Researcher: This site on 7,8-dihydroneopterin aldolase from Dinghuibacter mixes hydrophobic side chains with charged ones, so a binder must cover nonpolar surface without stranding charges away from water.

The target is: MTIHLENLRFYGYHGLYVHEQKLGAWFELDVSLEWPDPDRPIRHLHETVNYVAVYDLVKARMALPEELLETLAMEMAHLLKDHFPQLSGVGIRVTKINPPLLNFQGTVAVEYRKSF

The starting nanobody, numbered sequentially rather than by an antibody scheme, is: QVQLVESGGGSVQAGGSLRLSCAASGYTYGLRVRGWFRQAPGKEREGVAALSSRRGRTYYADSVKGRFTVSLDNAKNTVYLQMNSLKPEDTALYYCAADYLDGDDLDEESNYYYWGQGTQVTVSA

The two are predicted to dock like this:
């Protein structure tokens, strides 16, 4: 079973440079959560991963600045695993939209996948 | 999983000192807050002391200010509570707590996901 939270948008202050840390930027977050499928159809909320609870956690973590997106992605994966022990895998993709780099046009993204 | 193990509890006479230790194991790299809580018999659990290592903030309950000091040894992944000038009212079960998220209220137990089993401190008159 895999649950996806896709195209989550957050304004954040992640970055190595002082102007990034003060001015901020828009970030896109994509989350994939893997867990063993049951032998029967899921019919009740307690049998699945509550994606509202997932959203609240990732929103809270995105609000805490990091210098490196790699650090943010790695810590977020472990945060989610600890809160949802049934997870067998977590994928995190963090995209910085319009990074304020001289002569840079586009996006920068970090993707982290961890199996448990 | 992050696991917290307290040690250093015991019995001491009033005016004495104890140092509590809380060793953390697991993926501790992301822990942002470490705190100490206590529960006396018949009372609700209360925040005692805490620190936010990345924000450089500390919290002390008014009843322990000037007597207790919280500190962190990153190399050992261990938070300490130095308790000086102990009083009988300091008698309680002391819990270590930690979290990946750095909330505003360091004394609010709902801001801490990880908890130890507790260590008893008894202060005799």
């Amino acid at each position: 079973m895999t649950i996806h939270l896709e195209n989550l948008r957050f304004y954040g202050y992640h970055g190595l440079y002082v102007h990034e840390q003060k001015l901020g930027a828009w970030f896109e977050l994509d989350v994939s959560l893997e867990w063993p499928d049951p032998d029967r159809p899921i019919r009740h909320l307690h049998e699945t991963v509550n994606y509202v609870a997932v959203y609240d956690l990732v929103k809270a973590r995105m609000a805490l600045p990091e210098e490196l997106l790699e650090t943010l992605a790695m810590e977020m994966a472990h945060l989610l695993k600890d809160h949802f022990p049934q997870l067998s895998g977590v994928g995190i993709r963090v995209t910085k939209i319009n990074p304020p780099l001289l002569n840079f046009q586009g996006t920068v993204a970090v993707e982290y996948r961890k199996s448990f | 999983q992050v696991q917290l193990v307290e040690s250093g509890g015991g019995s001491v006479q009033a005016g004495g000192s104890l140092r509590l230790s809380c060793a953390a194991s697991g993926y501790t790299y992301g822990l942002r807050v470490r705190g100490w809580f206590r529960q006396a018999p018949g009372k609700e659990r209360e925040g005692v002391a805490a620190l936010s290592s990345r924000r450089g903030r500390t919290y002390y309950a008014d009843s322990v200010k000037g007597r207790f000091t919280v500190s962190l040894d990153n190399a050992k992944n261990t938070v300490y509570l130095q308790m000086n000038s102990l009083k009988p009212e300091d008698t309680a079960l002391y819990y270590c707590a930690a979290d990946y998220l750095d909330g505003d209220d360091l004394d609010e137990e709902s801001n801490y996901y990880y908890w130890g089993q507790g260590t008893q401190v008894t202060v005799s008159a």

Modeller: Every structure and binding outcome here comes from computation, not measurement. Initially, the binder's CDR1 sets Y27 against target E75 and H78, and R32 against the target's L64–E66 loop. R54 in CDR2 forms salt bridges with target E66 and E75. In CDR3, L101 rests on target A60 and R61, while Y100, Y113 and Y114 surround target D82. Each mutant is compared with the parent sequence, the best design so far.

Researcher: Quick sanity check on Y27H, Y29W and L101F: gain, loss, or wash?

Modeller: A large predicted loss, with no reliable binding pose. Histidine offers target E75 and H78 a smaller ring, tryptophan enlarges a residue that only grazes E75, and phenylalanine may crowd target A60 and R61. Any of them could be responsible.

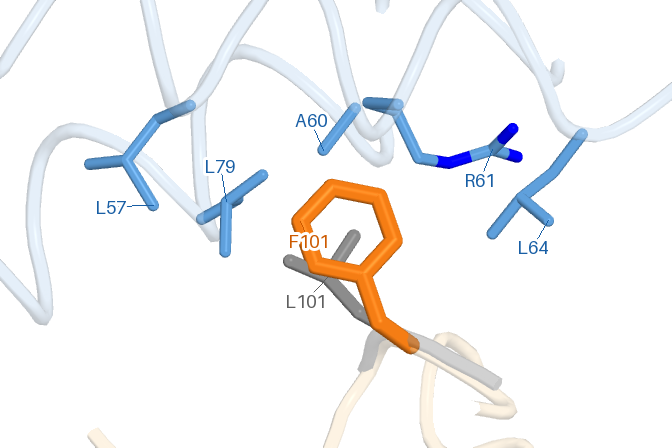
L101F overlaid on the parent's pose near target A60, R61 and L79, with the old side chain gray, the new one orange and target residues blue. The close-ups each come from a single predicted structure, whose polar contacts are dashed; a bond that most other predictions lack is treated as absent in the text.

Researcher: Consider L101Y with Y113F. Does it raise, lower, or preserve binding?

Modeller: It sharply lowers predicted binding, and no convincing complex forms. Binder position 101 again receives an aromatic ring, while 113 loses the hydroxyl available for hydrogen bonding to the backbone of target D82.

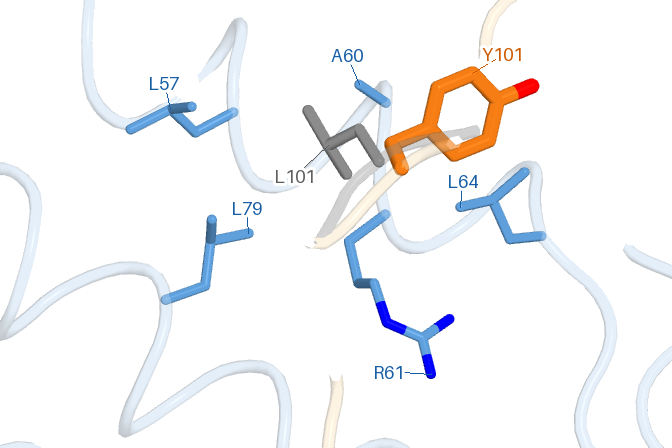
L101Y overlaid on the parent's pose near target A60, R61 and L79.

Researcher: Does the Y100F, Y113N mutant bind less well than the parent sequence?

Modeller: Yes, far less well in the prediction, and its placement is uncertain. Phenylalanine cannot reproduce Y100's hydrogen bond to target D82, and asparagine lacks the ring that Y113 lays against target D82 and H83.

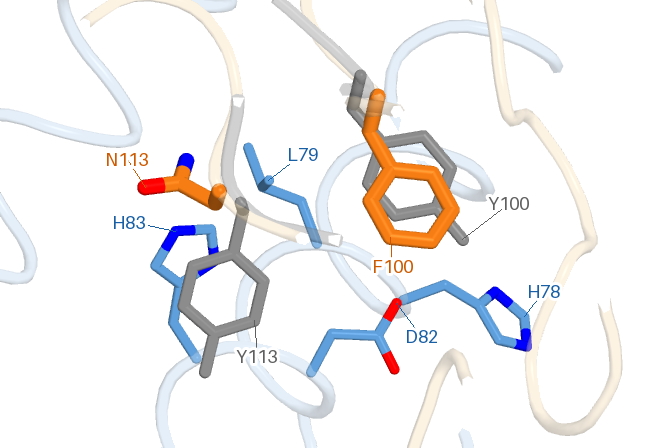
Y100F and Y113N beside target H78, L79, D82 and H83.

Researcher: Tag the Y100R, D102E, Y113F mutant: better, worse, or tie?

Modeller: Better, as predicted binding goes, and all three carry forward. Binder R100 keeps the packing against target L79 and replaces a hydrogen bond to D82 with a salt bridge, plausibly the source of the gain. F113 still covers target D82 and H83 without the backbone bond, E102 only brushes target L64 as before, and Y27 loses its packing on target E75. Since Y113F is tolerated here, L101Y looks the likelier cause of that earlier loss.

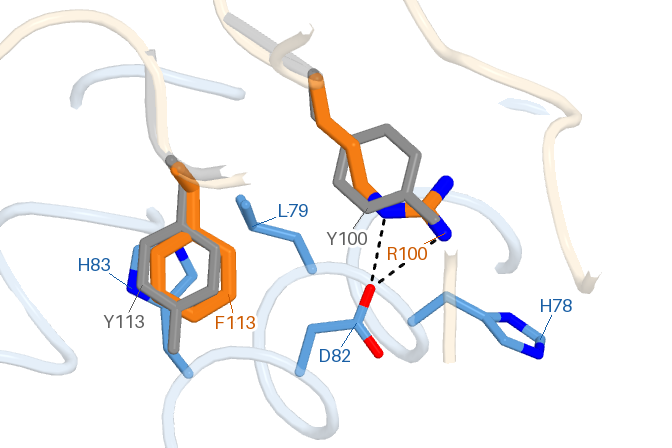
Y100R and Y113F beside target H78, L79, D82 and H83.

Researcher: What's the binding verdict on Y27W with R54K?

Modeller: Favorable: stronger predicted binding, so both join the parent sequence. Binder W27 reaches target M74 as well as H78, while K54 gives up the salt bridge to target E66. The broader ring's packing along the helix may outweigh that sacrifice, though neither mutation is isolated.

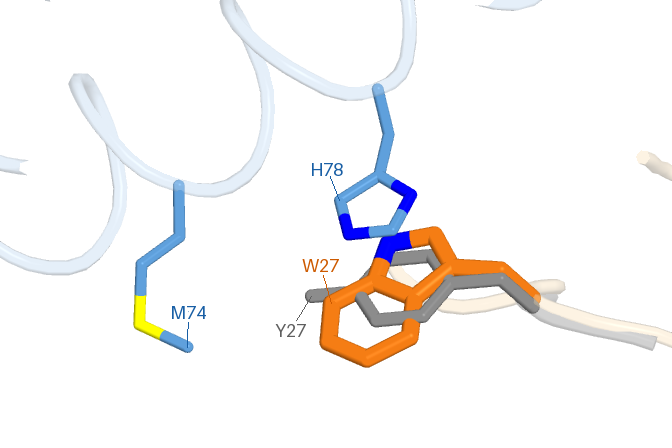
Y27W beside target M74 and H78.

Researcher: Does the Y29K, L101W mutant show enhanced affinity over the parent sequence?

Modeller: No, predicted affinity is greatly diminished, with no dependable pose. Binder Y29 hardly reaches target E75, whereas L101 sits against target A60 and R61, where tryptophan may be too bulky.

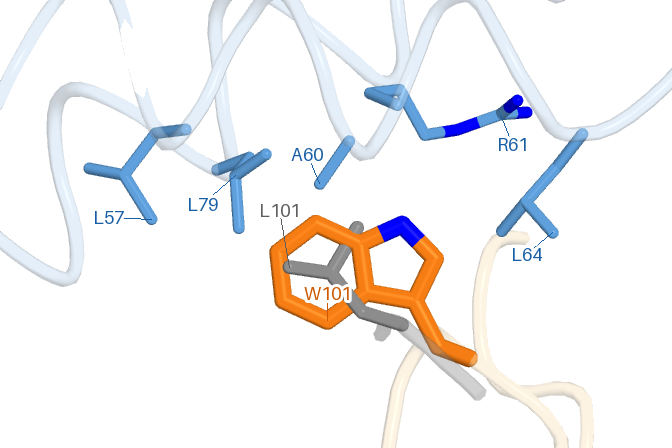
L101W near target A60, R61 and L79.

Researcher: Quick check on G30V with L101K: gain, loss, or wash?

Modeller: A heavy predicted loss, leaving the pose unresolved. Lysine puts a positive charge where leucine meets target R61, inviting repulsion. Binder G30 only skims target E75, but valine could restrict the CDR1 backbone.

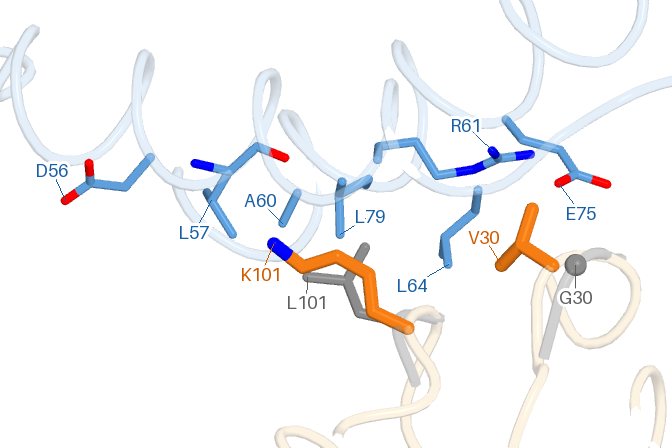
L101K and G30V overlaid on the parent's pose near target A60, R61 and E75.

Researcher: Consider R32M with F113E. Is binding raised, lowered, or preserved?

Modeller: Greatly lowered in the model, which finds no trustworthy pose. Methionine cannot keep R32's salt bridge to target E66. Glutamate replaces the ring against target D82 and H83 with a charge that D82 probably repels.

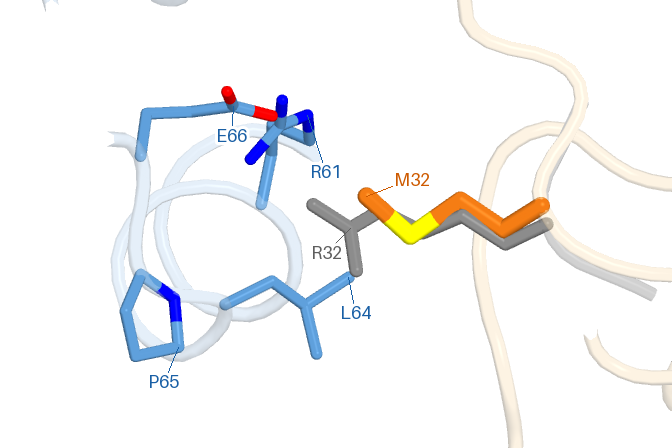
R32M near target R61, L64, P65 and E66.

Researcher: Does the W27M, Y114R mutant bind less well than the parent sequence?

Modeller: Yes, it is predicted to bind far less well, without a settled pose. Methionine lacks the flat surface that W27 presents to target M74 and H78. Arginine could in principle pair with target D82, but it replaces a tyrosine that already packs and hydrogen bonds there.

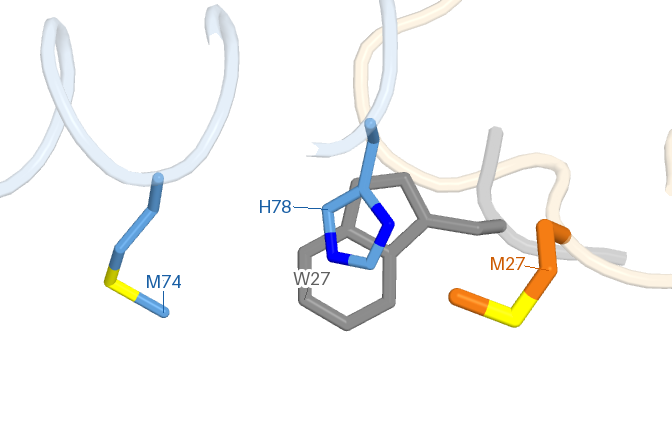
W27M beside target M74 and H78.

Researcher: Tag the G30F, R32K mutant: better, worse, or tie?

Modeller: Far worse by prediction, with no clear docking. Lysine retains R32's charge, so a positive charge near target E66 is not enough here. Its shorter reach may matter, or phenylalanine may not fit in place of glycine near target E75.

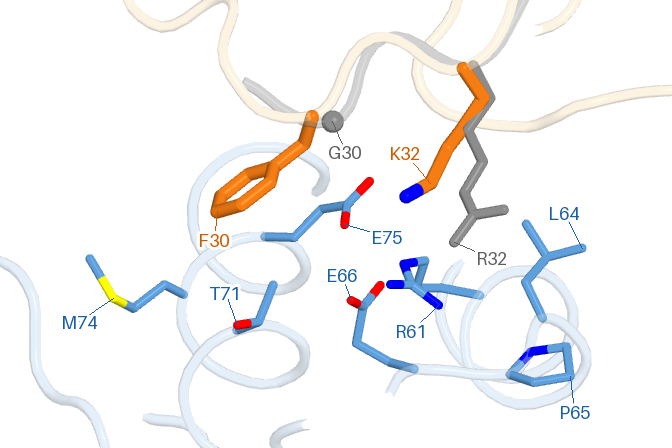
R32K and G30F near target L64, E66, M74 and E75.

Researcher: What's the verdict on W27H with G30H?

Modeller: Unfavorable: much weaker predicted binding and an uncertain pose. The binder's ring against target M74 and H78 shrinks while glycine gains a side chain, so lost packing and crowding are both plausible.

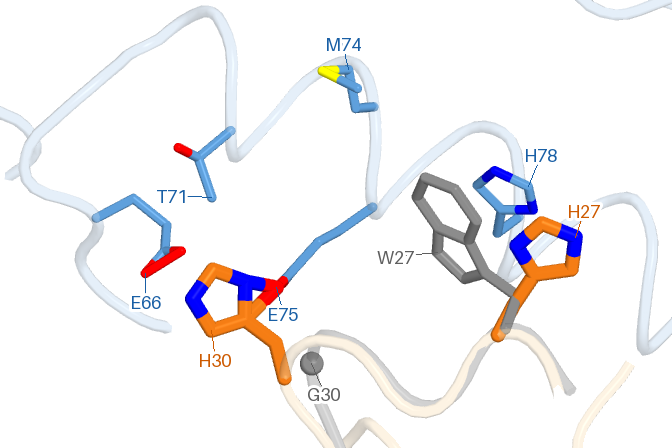
G30H and W27H near target M74, E75 and H78.

Researcher: Does the Y29H, G30A, R32Q mutant show enhanced affinity?

Modeller: No, computed affinity falls steeply, and no reliable complex emerges. Binder positions 29 and 30 have only marginal contact with target E75. Neutral glutamine cannot maintain the salt bridge to target E66, though an altered loop shape could also contribute.

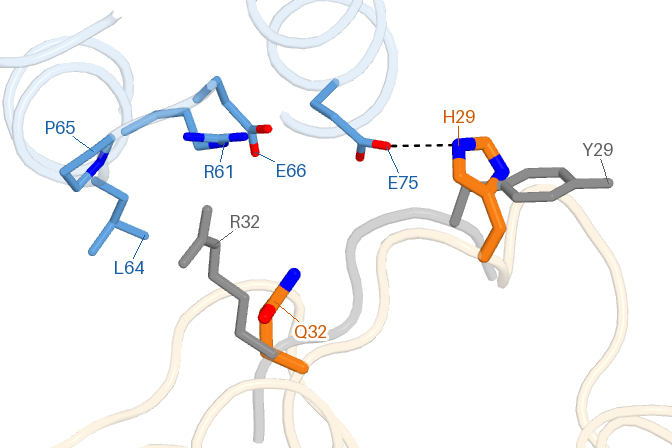
R32Q and Y29H near target L64, E66 and E75.

Researcher: Sanity check on G30I with Y114N: gain, loss, or wash?

Modeller: A large predicted loss, without a credible pose. Branched isoleucine may strain CDR1 near target E75, and asparagine may be too short to reproduce Y114's contacts with target D82.

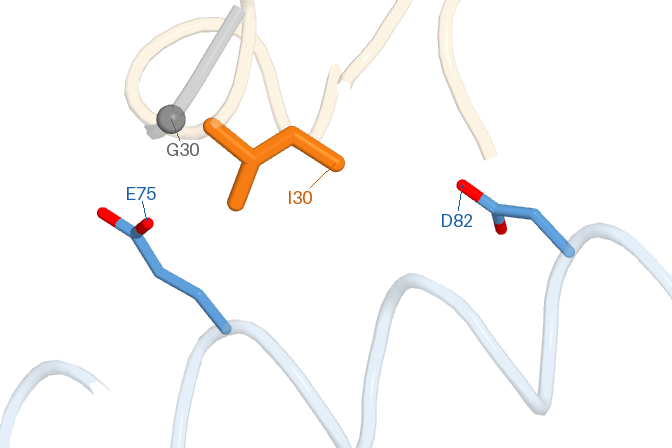
G30I overlaid on the parent's pose, with target E75 and D82.

Researcher: Consider R32H with Y114M. Does it raise, lower, or preserve binding?

Modeller: It raises predicted binding, and both mutations are kept. Binder H32 hydrogen bonds to target E75, giving up arginine's contacts with target L64 and E66 but also its like-charge approach to target R61. Binder K54 now pairs with E66 and bonds to the backbone of target P65, and W27 gains a hydrogen bond to target H78. M114 scarcely meets target D82, so the gain probably comes from this rearranged polar network, although the mutations are not separated.

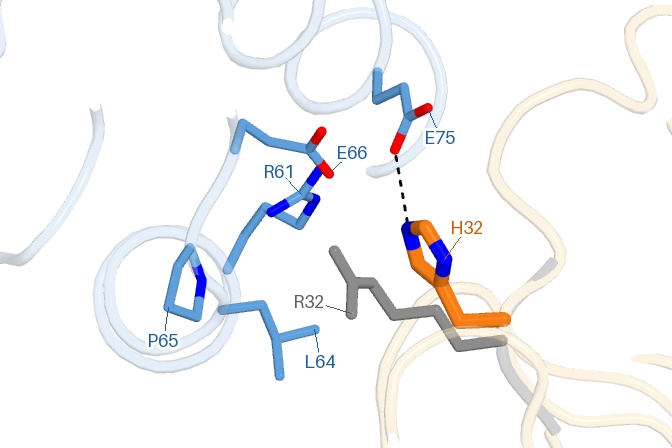
R32H with target R61, L64, P65, E66 and E75.

Researcher: Does the Y29K, L101V mutant bind less well than the parent sequence?

Modeller: Yes, far less well in the model. The parent's L101 spans target A60, R61 and L79, but the shorter valine reaches only L79. K29 remains at the fringe of target E75. Binder G30 gains a backbone hydrogen bond to E75, while W27 loses its bond to target H78. Reduced packing is a likely contributor.

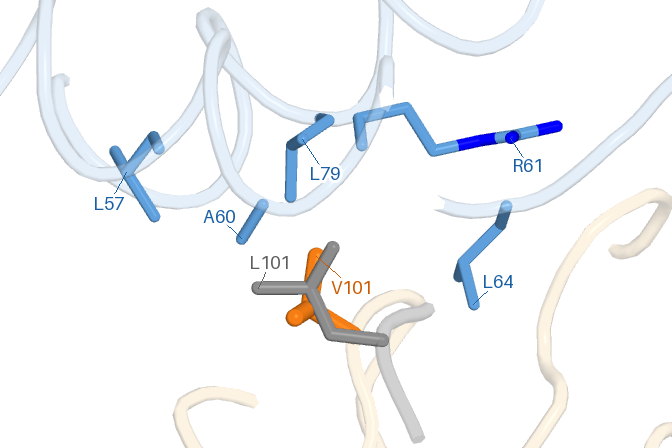
L101V near target A60, R61 and L79.

Researcher: Tag the G30L, R55L mutant: better, worse, or tie?

Modeller: Much worse by prediction, with no well-defined pose. Binder G30 and CDR2's R55 only graze target E75 and L64, respectively, so the contacts do not explain this result.

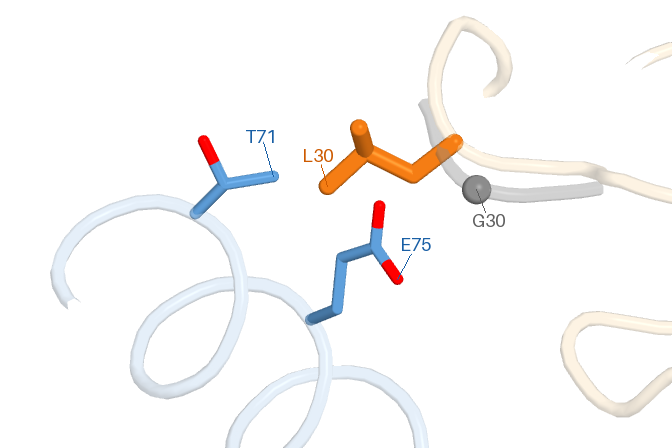
G30L near target T71 and E75.

Researcher: What's the binding verdict on G30K with H32N?

Modeller: Unfavorable: far weaker predicted binding. Binder K30 forms a salt bridge with target E66 but approaches the positive target R61, and N32 loses the hydrogen bond to target E75. Also gone are W27's bond to target H78, K54's to target P65 and L101's packing on target A60. The new salt bridge apparently cannot compensate.

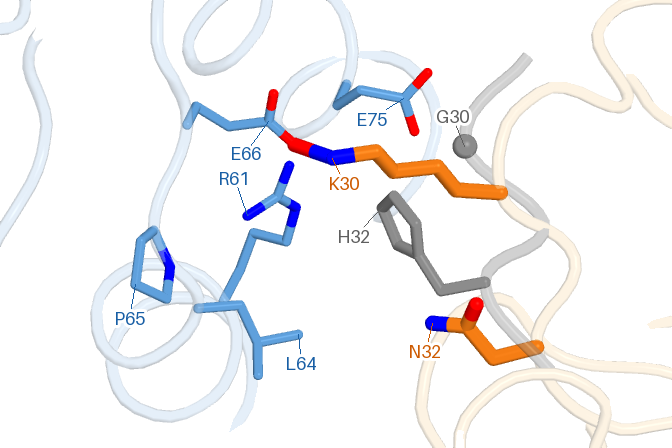
G30K and H32N near target R61, P65, E66 and E75.

Researcher: Which design is best overall?

Modeller: The one carrying Y27W, R32H, R54K, Y100R, D102E, Y113F and Y114M. It is predicted to bind far better than the start, with moderate confidence in its interface.

Its sequence is: QVQLVESGGGSVQAGGSLRLSCAASGWTYGLHVRGWFRQAPGKEREGVAALSSKRGRTYYADSVKGRFTVSLDNAKNTVYLQMNSLKPEDTALYYCAADRLEGDDLDEESNYFMWGQGTQVTVSA

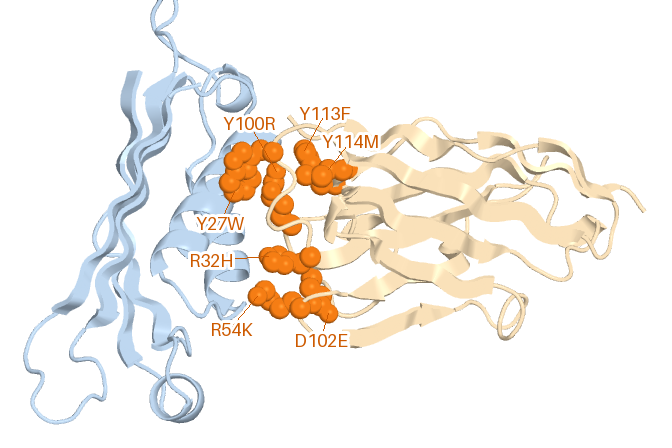
The final complex, with the target pale blue, the binder pale orange and side chains that differ from the start as orange spheres.

Researcher: What does this target want from a binder?

Modeller: The predictions favor close packing on its helices: tryptophan at binder 27 against target M74, E75 and H78, leucine at 101 against target A60, R61 and L79, and an aromatic ring at 113 against target D82 and H83. They also favor partners for the target's acids: histidine at binder 32 for E75, a positive side chain at 54 for E66, and arginine at 100 for D82.

They argue against replacing binder L101 or G30, shrinking the ring at 27, putting asparagine or glutamate at 113, or bringing positive charge near target R61. Mutants at binder Y29 also fare badly. Because every mutant combines mutations, these preferences for single positions remain inferences.